Engineer: The target is a DNA polymerase ligase N-terminal domain-containing protein from Micromonospora, possibly just one domain of it: MAPAFVLHDHRKPRPHFDLRLEEDGVLRSWAVPRGLPDNPGDNRLAIAVPDHDLDHLTYEDVDKSIADIGTWEEHDRTDRRMLFTLHGRTGSRRYALIRTGEGWLLHLTKQQPPDDLEASP

The starting design is a 92-residue minibinder: MSLKDLSFKNVEKIVDKEKPEYKVKKEGNKLIIEITFKLKSGGEIKFRRVFEGPKEELKEIGGDKSKFKKQNVENAFEAIAYKLEAEVEKNQ

Here is the predicted structure of the unmutated complex.
Amino acid sequence: MAPAFVLHDHRKPRPHFDLRLEEDGVLRSWAVPRGLPDNPGDNRLAIAVPDHDLDHLTYEDVDKSIADIGTWEEHDRTDRRMLFTLHGRTGSRRYALIRTGEGWLLHLTKQQPPDDLEASP
Amino acid sequence: MSLKDLSFKNVEKIVDKEKPEYKVKKEGNKLIIEITFKLKSGGEIKFRRVFEGPKEELKEIGGDKSKFKKQNVENAFEAIAYKLEAEVEKNQ
Repeated sequence: MAPAFVLHDHRKPRPHFDLRLEEDGVLRSWAVPRGLPDNPGDNRLAIAVPDHDLDHLTYEDVDKSIADIGTWEEHDRTDRRMLFTLHGRTGSRRYALIRTGEGWLLHLTKQQPPDDLEASP
Repeated sequence: MSLKDLSFKNVEKIVDKEKPEYKVKKEGNKLIIEITFKLKSGGEIKFRRVFEGPKEELKEIGGDKSKFKKQNVENAFEAIAYKLEAEVEKNQ
């Protein structure tokens, strides 16, 4: 099974999103205050937060709802950078998540994986 | 002001957003930014970020310099606001 991801829409402490990627039996998690980038060249702040248990994939409450859910696919990885595709409810998008010191950057790439025939040209 | 009242507007009351000093430096395959905000009470806050990766990816990230500057200033403010509001949530 391809590993899962969830994007939570979370209201506390203020409205933001949490991106969670299944890996090694946990959900690697980042707060993404403005959500995923919409256009290539948009760069969003990401803040690493503690891992969550896998039960959190489908978790919801009055302050937290699922904005997107699906699978994810890693393409390249170093200690400071991961290139990956999210296969969500409305389609697939490829991102780079880049450590920038104390924080991270979430970048929507212009180039899509060549093996993903459903990706827009 | 309580921690629960913090927001972008509250950060803007503490930090002079209008004229941050903004520096960009290229060192090989690194793009280094530094933003200096003046405090309205005196003093400074510095933010430093390092972007390292393939050349084409760095061009995608920082090729529009005006947009890149705007995004980095906004991200710096977002980081301050998020950290302060996260501390309030922990104490619940």

How does it sit?

Analyst: Every structure and outcome here is a computed prediction, with no binding measurement behind it. The binder's third strand pairs with the backbone of target Thr100. Its second helix meets target Arg81 and His107, and its third runs past target Asn43, Leu45, Arg34 and Arg14.

Engineer: Taking that as the baseline, what do the binder swaps V50I and A79K do?

Analyst: The variant ranks worse. Ile50 keeps the backbone hydrogen bond to target Thr100. Lys79 leans on target Leu45, which alanine only grazed, and bonds to the backbone of target Glu102. These added contacts don't explain the drop.

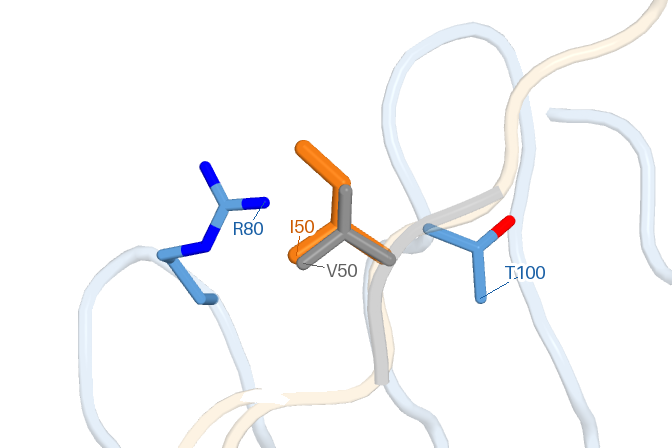
V50I near target Arg80 and Thr100, with the old side chain gray, the new one orange and target residues blue. Throughout, dashed lines are the polar contacts of just the one model drawn; the discussion ignores those that don't recur across predictions.

Engineer: What about E52K, E60Q and E85L?

Analyst: Computed binding goes down sharply, and no reliable pose emerges. Glu52 and Glu85 formed salt bridges with target Arg80 and Arg14, while Glu60 hydrogen-bonded to target His107 and the Lys110 backbone. Removing acids from this basic surface is a plausible cause, though no single swap can be blamed.

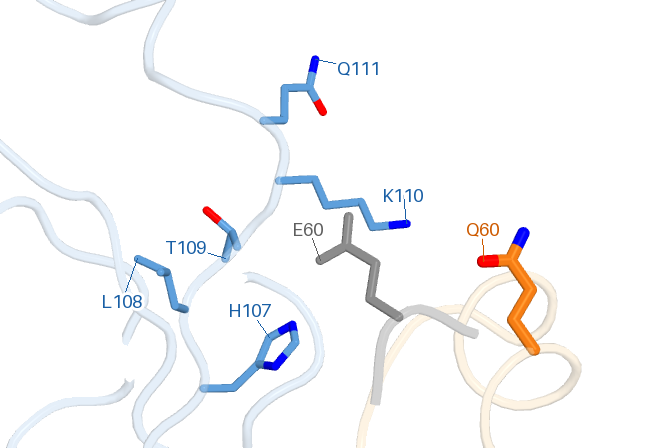
E60Q, overlaid on the baseline pose, near target His107 and Lys110.

Engineer: And K67S with E89V?

Analyst: The pair is predicted to be harmless. Ser67 gives up the salt bridge to target Asp42 and only brushes target Gly41, while Val89 loses touch with target Pro13. Neither original contact looks essential here.

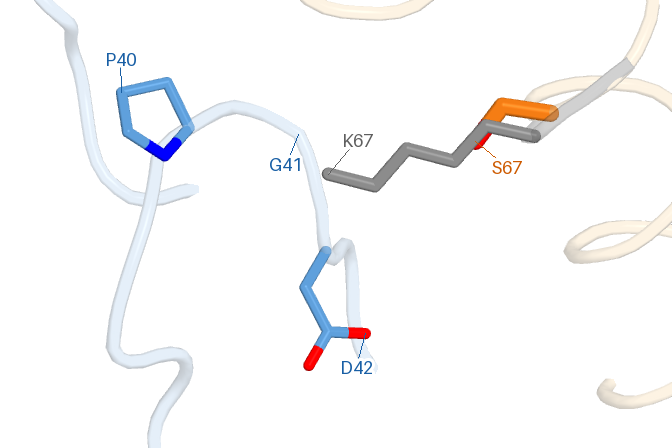
K67S beside target Gly41 and Asp42.

Engineer: K67T on its own?

Analyst: That is computed to be unfavorable. The bridge to target Asp42 goes again, and binder Pro54 also leaves target Arg81. Since the serine variant tolerated losing that bridge, threonine's branched shape, often awkward in helices, may matter.

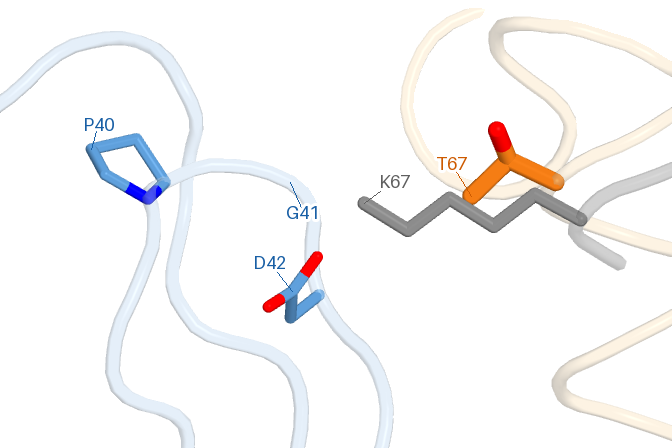
K67T beside target Gly41 and Asp42.

Engineer: How does E57Y fare?

Analyst: It ranks far worse, with no dependable placement. Glu57 formed a salt bridge with target Arg81, which a bulky, neutral ring cannot reproduce. This lone swap suggests that the site needs glutamate's charge, its shape or both.

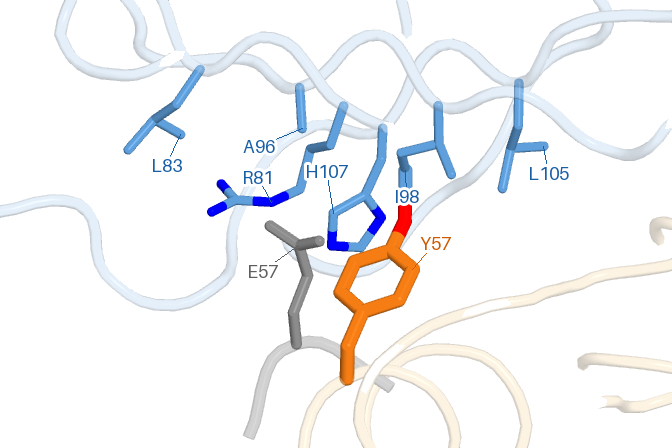
E57Y near target Arg81 and Ile98.

Engineer: What happens with A86D?

Analyst: Computed binding is about unchanged. Neither side chain holds a lasting contact with the target. Binder Asn75 gains a hydrogen bond to the backbone of target Leu45, but the baseline stays.

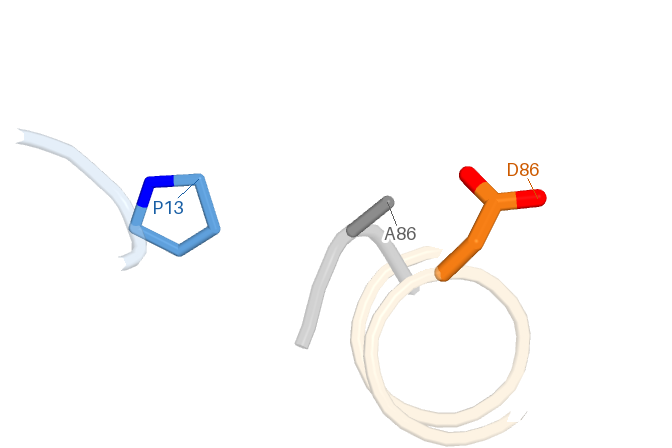
A86D near target Pro13.

Engineer: I61L together with K83I?

Analyst: They are predicted to impair binding severely, leaving the pose uncertain. Ile61 rested against target Leu105 and His107, with its backbone bonded to target Asn43. Lys83 paired with target Glu102. Altered packing, the missing charge or both could be responsible.

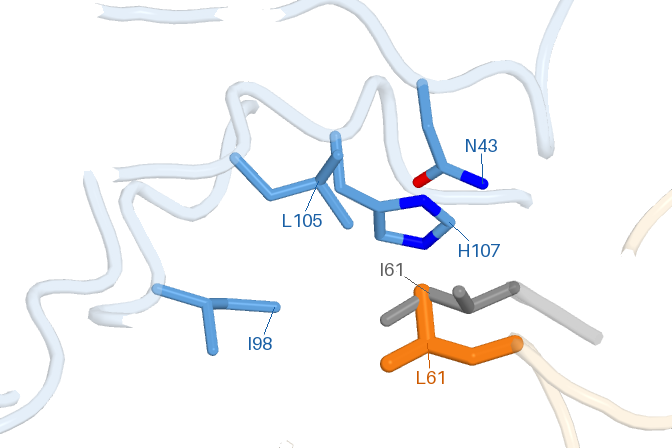
I61L among target Asn43, Leu105 and His107.

Engineer: What of Q71E and E85D?

Analyst: This variant ranks better and becomes the baseline. Gln71 bonded to target Asn43 and the Gly41 backbone. Glu71 instead nestles against Asn43, bonding to both its side chain and backbone, which may outweigh the like charge of nearby target Asp42. Asp85 leaves target Pro13 but keeps the bridge to target Arg14, and binder Asn75 gains the bond to target Leu45. The swaps share the credit.

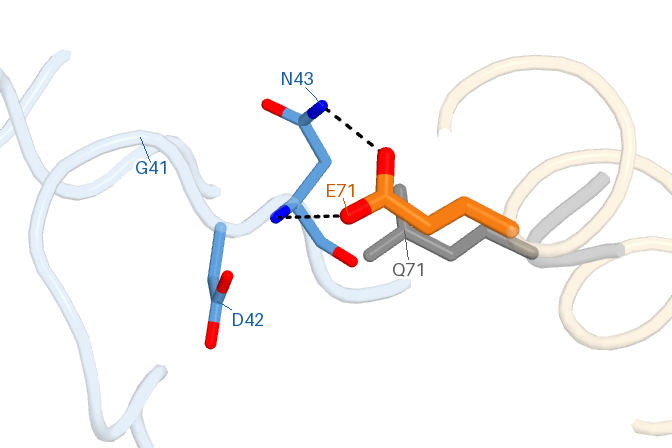
Q71E beside target Gly41, Asp42 and Asn43.

Engineer: Suppose I61L comes with E89I?

Analyst: Computed binding goes down. Leu61 still touches target Leu105 and His107 but loses the backbone bond to target Asn43, and Ile89 lets go of target Pro13. The binder shifts, gaining some contacts elsewhere but breaking the bridge from its Asp85 to target Arg14. Both Leu61 variants suffer, hinting that isoleucine's shape helps seat the binder.

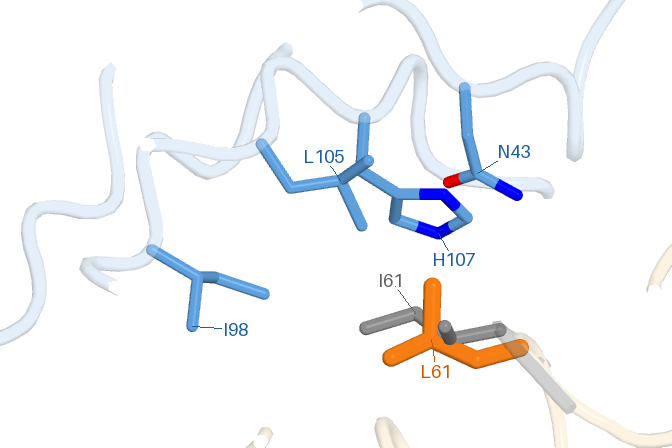
I61L near target Asn43, Ile98, Leu105 and His107.

Engineer: And E78G?

Analyst: It is predicted to be harmful. In this baseline, Glu78 lies against target Arg34 in a salt bridge, whereas glycine merely skims target Leu45. The lost pairing probably matters, and glycine may also loosen the helix.

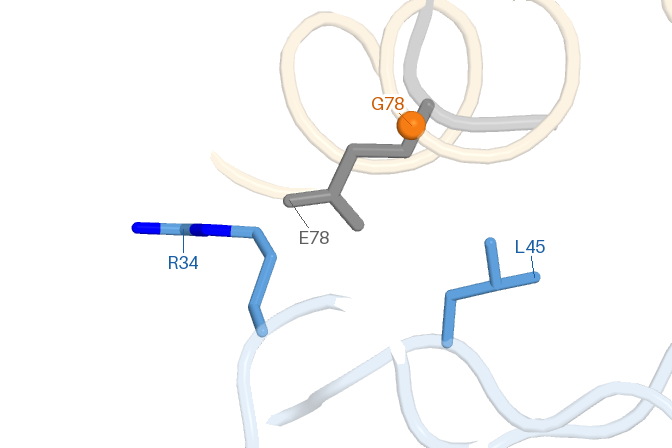
E78G near target Arg34 and Leu45.

Engineer: How about L6V, E57D and A81L?

Analyst: The set is computed to be strongly unfavorable and yields no trustworthy pose. Binder Leu6 and Ala81 only grazed target Arg14. Asp57 keeps its charge but may be too short to reach target Arg81, although the other swaps could contribute.

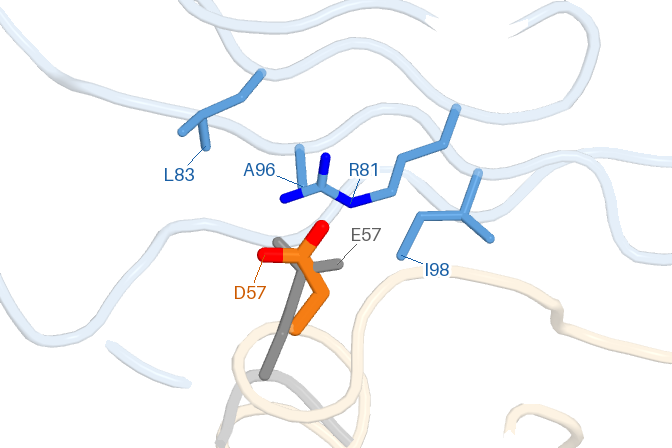
E57D, overlaid on the baseline pose, near target Arg81 and Ile98.

Engineer: What do V50S, N72Q and A86E give?

Analyst: They are predicted to improve binding, so all three are carried forward. Ser50 retains the backbone bond to target Thr100, Gln72 makes a faint new contact with target Leu105, and Glu86, like alanine, has no regular partner. Binder Glu74 settles against target Arg34 as binder Glu89 slips from target Pro13. These small changes don't clearly explain the gain.

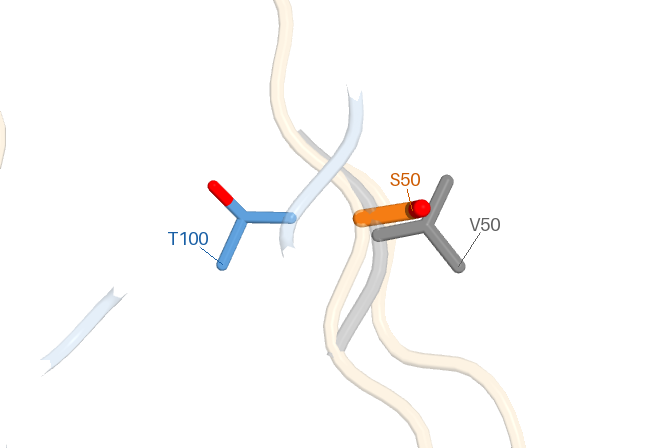
V50S beside target Thr100.

Engineer: E60Y with D85Y?

Analyst: That ranks far worse, and the binder cannot be placed with confidence. Glu60 engaged target His107 and Lys110, and Asp85 paired with target Arg14. Large neutral rings probably suit at least one of these basic sites poorly.

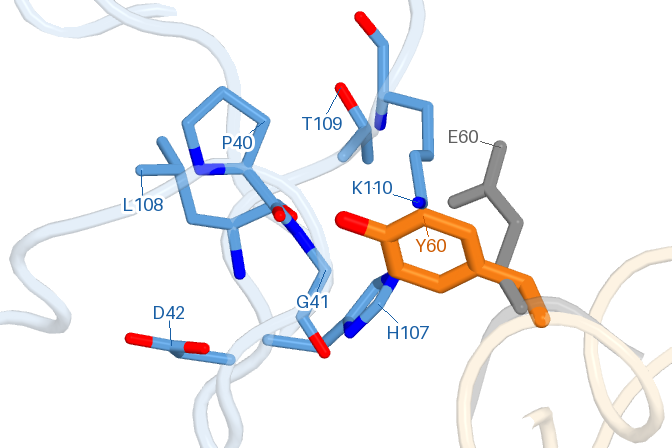
E60Y, overlaid on the baseline pose, near target His107 and Lys110.

Engineer: And E60R, N75S and E89D?

Analyst: Computed binding falls steeply, again without a reliable pose. Arg60 would bring positive charge toward target Lys110. Serine may be too short to copy Asn75's bond to the backbone of target Leu45, while Glu89 hardly reached target Pro13. Every variant replacing Glu60 fares badly, but always alongside other swaps.

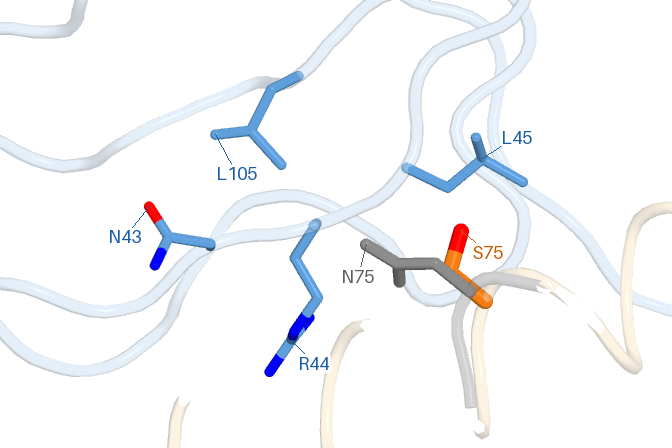
N75S, overlaid on the baseline pose, near target Arg44 and Leu45.

Engineer: What does R49M do?

Analyst: It is predicted to impair binding. Methionine lies against target Thr100 as arginine did, though binder Asp85 loses contact with target Pro13. Arginine's polar tip may be useful near target Glu102, but the contacts don't establish that.

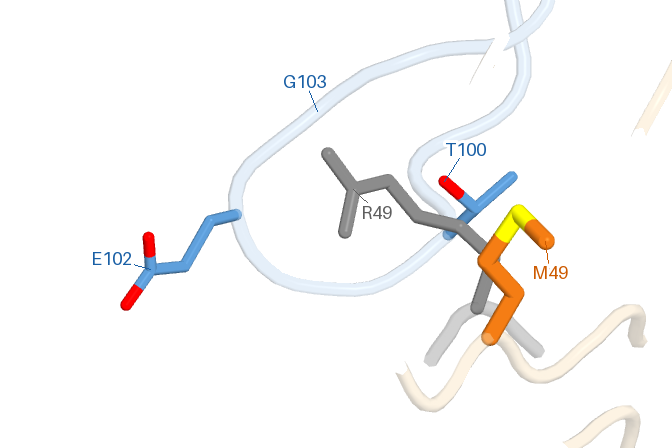
R49M near target Thr100, Glu102 and Gly103.

Engineer: How do E71Q and E74D compare?

Analyst: The variant ranks worse. Gln71 escapes the like charge of target Asp42 but loses the bond to the backbone of target Asn43, and binder Lys67 loses its bond to target Gly41. Asp74 keeps the bridge to target Arg34. That points tentatively toward position 71.

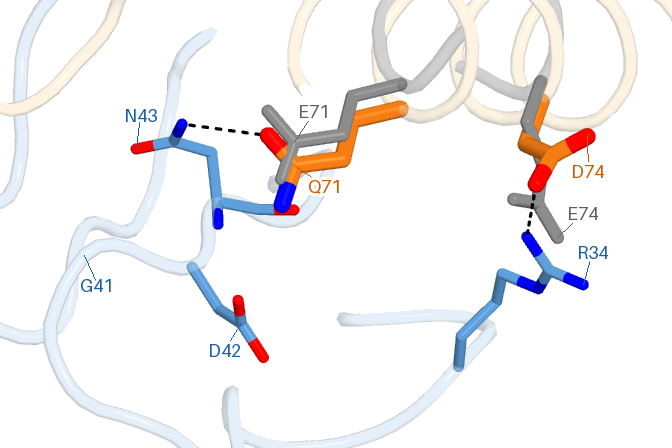
E71Q and E74D near target Arg34, Asp42 and Asn43.

Engineer: What about G53L?

Analyst: It is computed to be favorable and joins the baseline. Glycine in this loop scarcely reached target Arg81, whereas leucine fits against it and target Ile98, probably burying more nonpolar surface. Binder Pro54 gives up Arg81, binder Ile61 trades target Leu105 for Ile98, and binder Glu60 closes onto target His107.

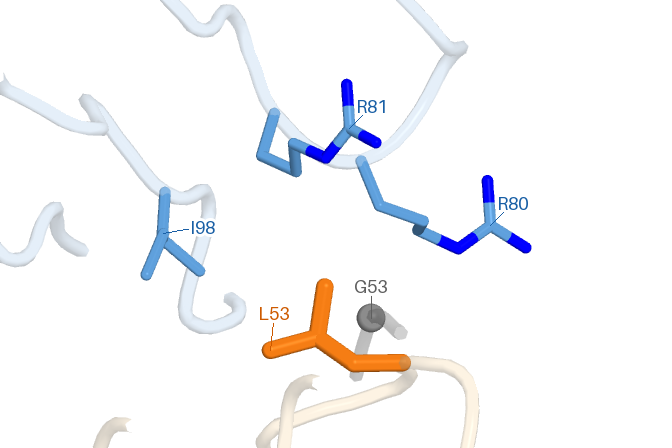
G53L near target Arg80, Arg81 and Ile98.

Engineer: S50V with Y82F?

Analyst: Predicted binding holds about level, so the baseline stands. Val50 makes the same backbone bond to target Thr100, and Phe82 covers target Ala31 and Ile47 as tyrosine did. The hydroxyls appear dispensable.

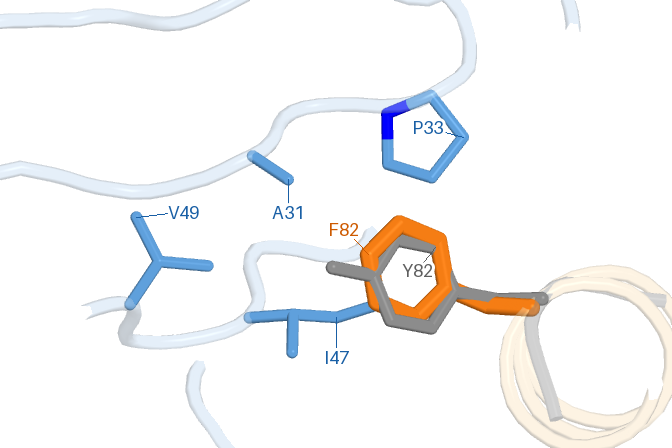
Y82F near target Ala31 and Ile47.

Engineer: And K67M with N75D?

Analyst: They are predicted to be very harmful, with no credible pose. Methionine cannot reproduce Lys67's bonds to target Gly41 and Asp42. Asn75 lay against target Arg44 and Leu45, bonding to the latter's backbone, and aspartate lacks its hydrogen-bond donor. The earlier tolerance of Ser67 makes position 75 the likelier cause, though neither swap is isolated.

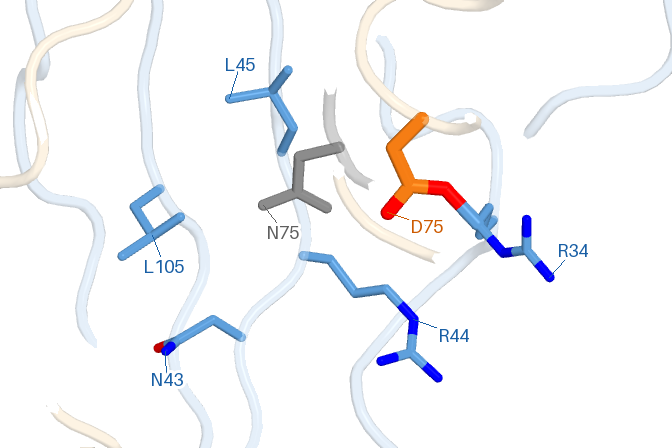
N75D near target Asn43, Arg44 and Leu45.

Engineer: Which design comes out best overall?

Analyst: The one carrying V50S, G53L, Q71E, N72Q, E85D and A86E. It ranks far better than the start, with a confidently predicted interface: MSLKDLSFKNVEKIVDKEKPEYKVKKEGNKLIIEITFKLKSGGEIKFRRSFELPKEELKEIGGDKSKFKKEQVENAFEAIAYKLDEEVEKNQ

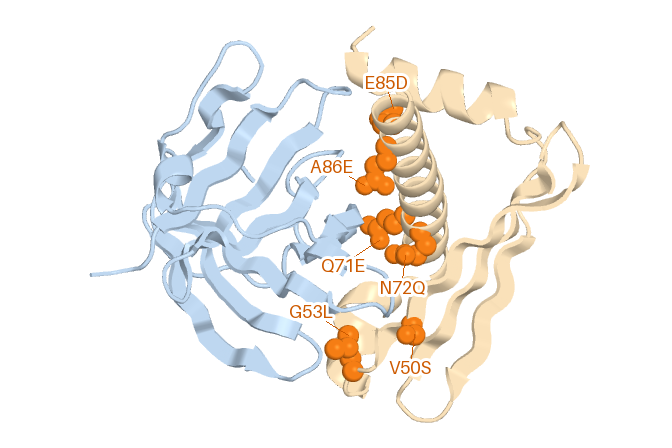
The final complex, with the target pale blue, the binder pale orange and side chains that differ from the start as orange spheres.

Engineer: So what does this target want from a binder?

Analyst: The predictions favor acids facing its basic residues: binder Glu52 at target Arg80, Glu57 at Arg81, Glu60 at His107 and Lys110, Glu74 and Glu78 at Arg34, and Asp85 at Arg14. Single swaps support Glu57 and Glu78 most directly.

They also favor nonpolar contact from binder Leu53 and Ile61 around target Ile98, Phe51 at target Leu105, and an aromatic ring at binder position 82 over target Ala31 and Ile47. Binder Glu71 and Asn75 supply hydrogen bonds to target Asn43 and Leu45. Beside target Thr100, binder Arg49 is preferred to methionine, while position 50 bonds through its backbone and accepts serine or valine.

They argue against trading interface acids for bulky, basic or flexible residues, against Thr67 and, less certainly, against shortening Glu57 or replacing Ile61 or Asn75.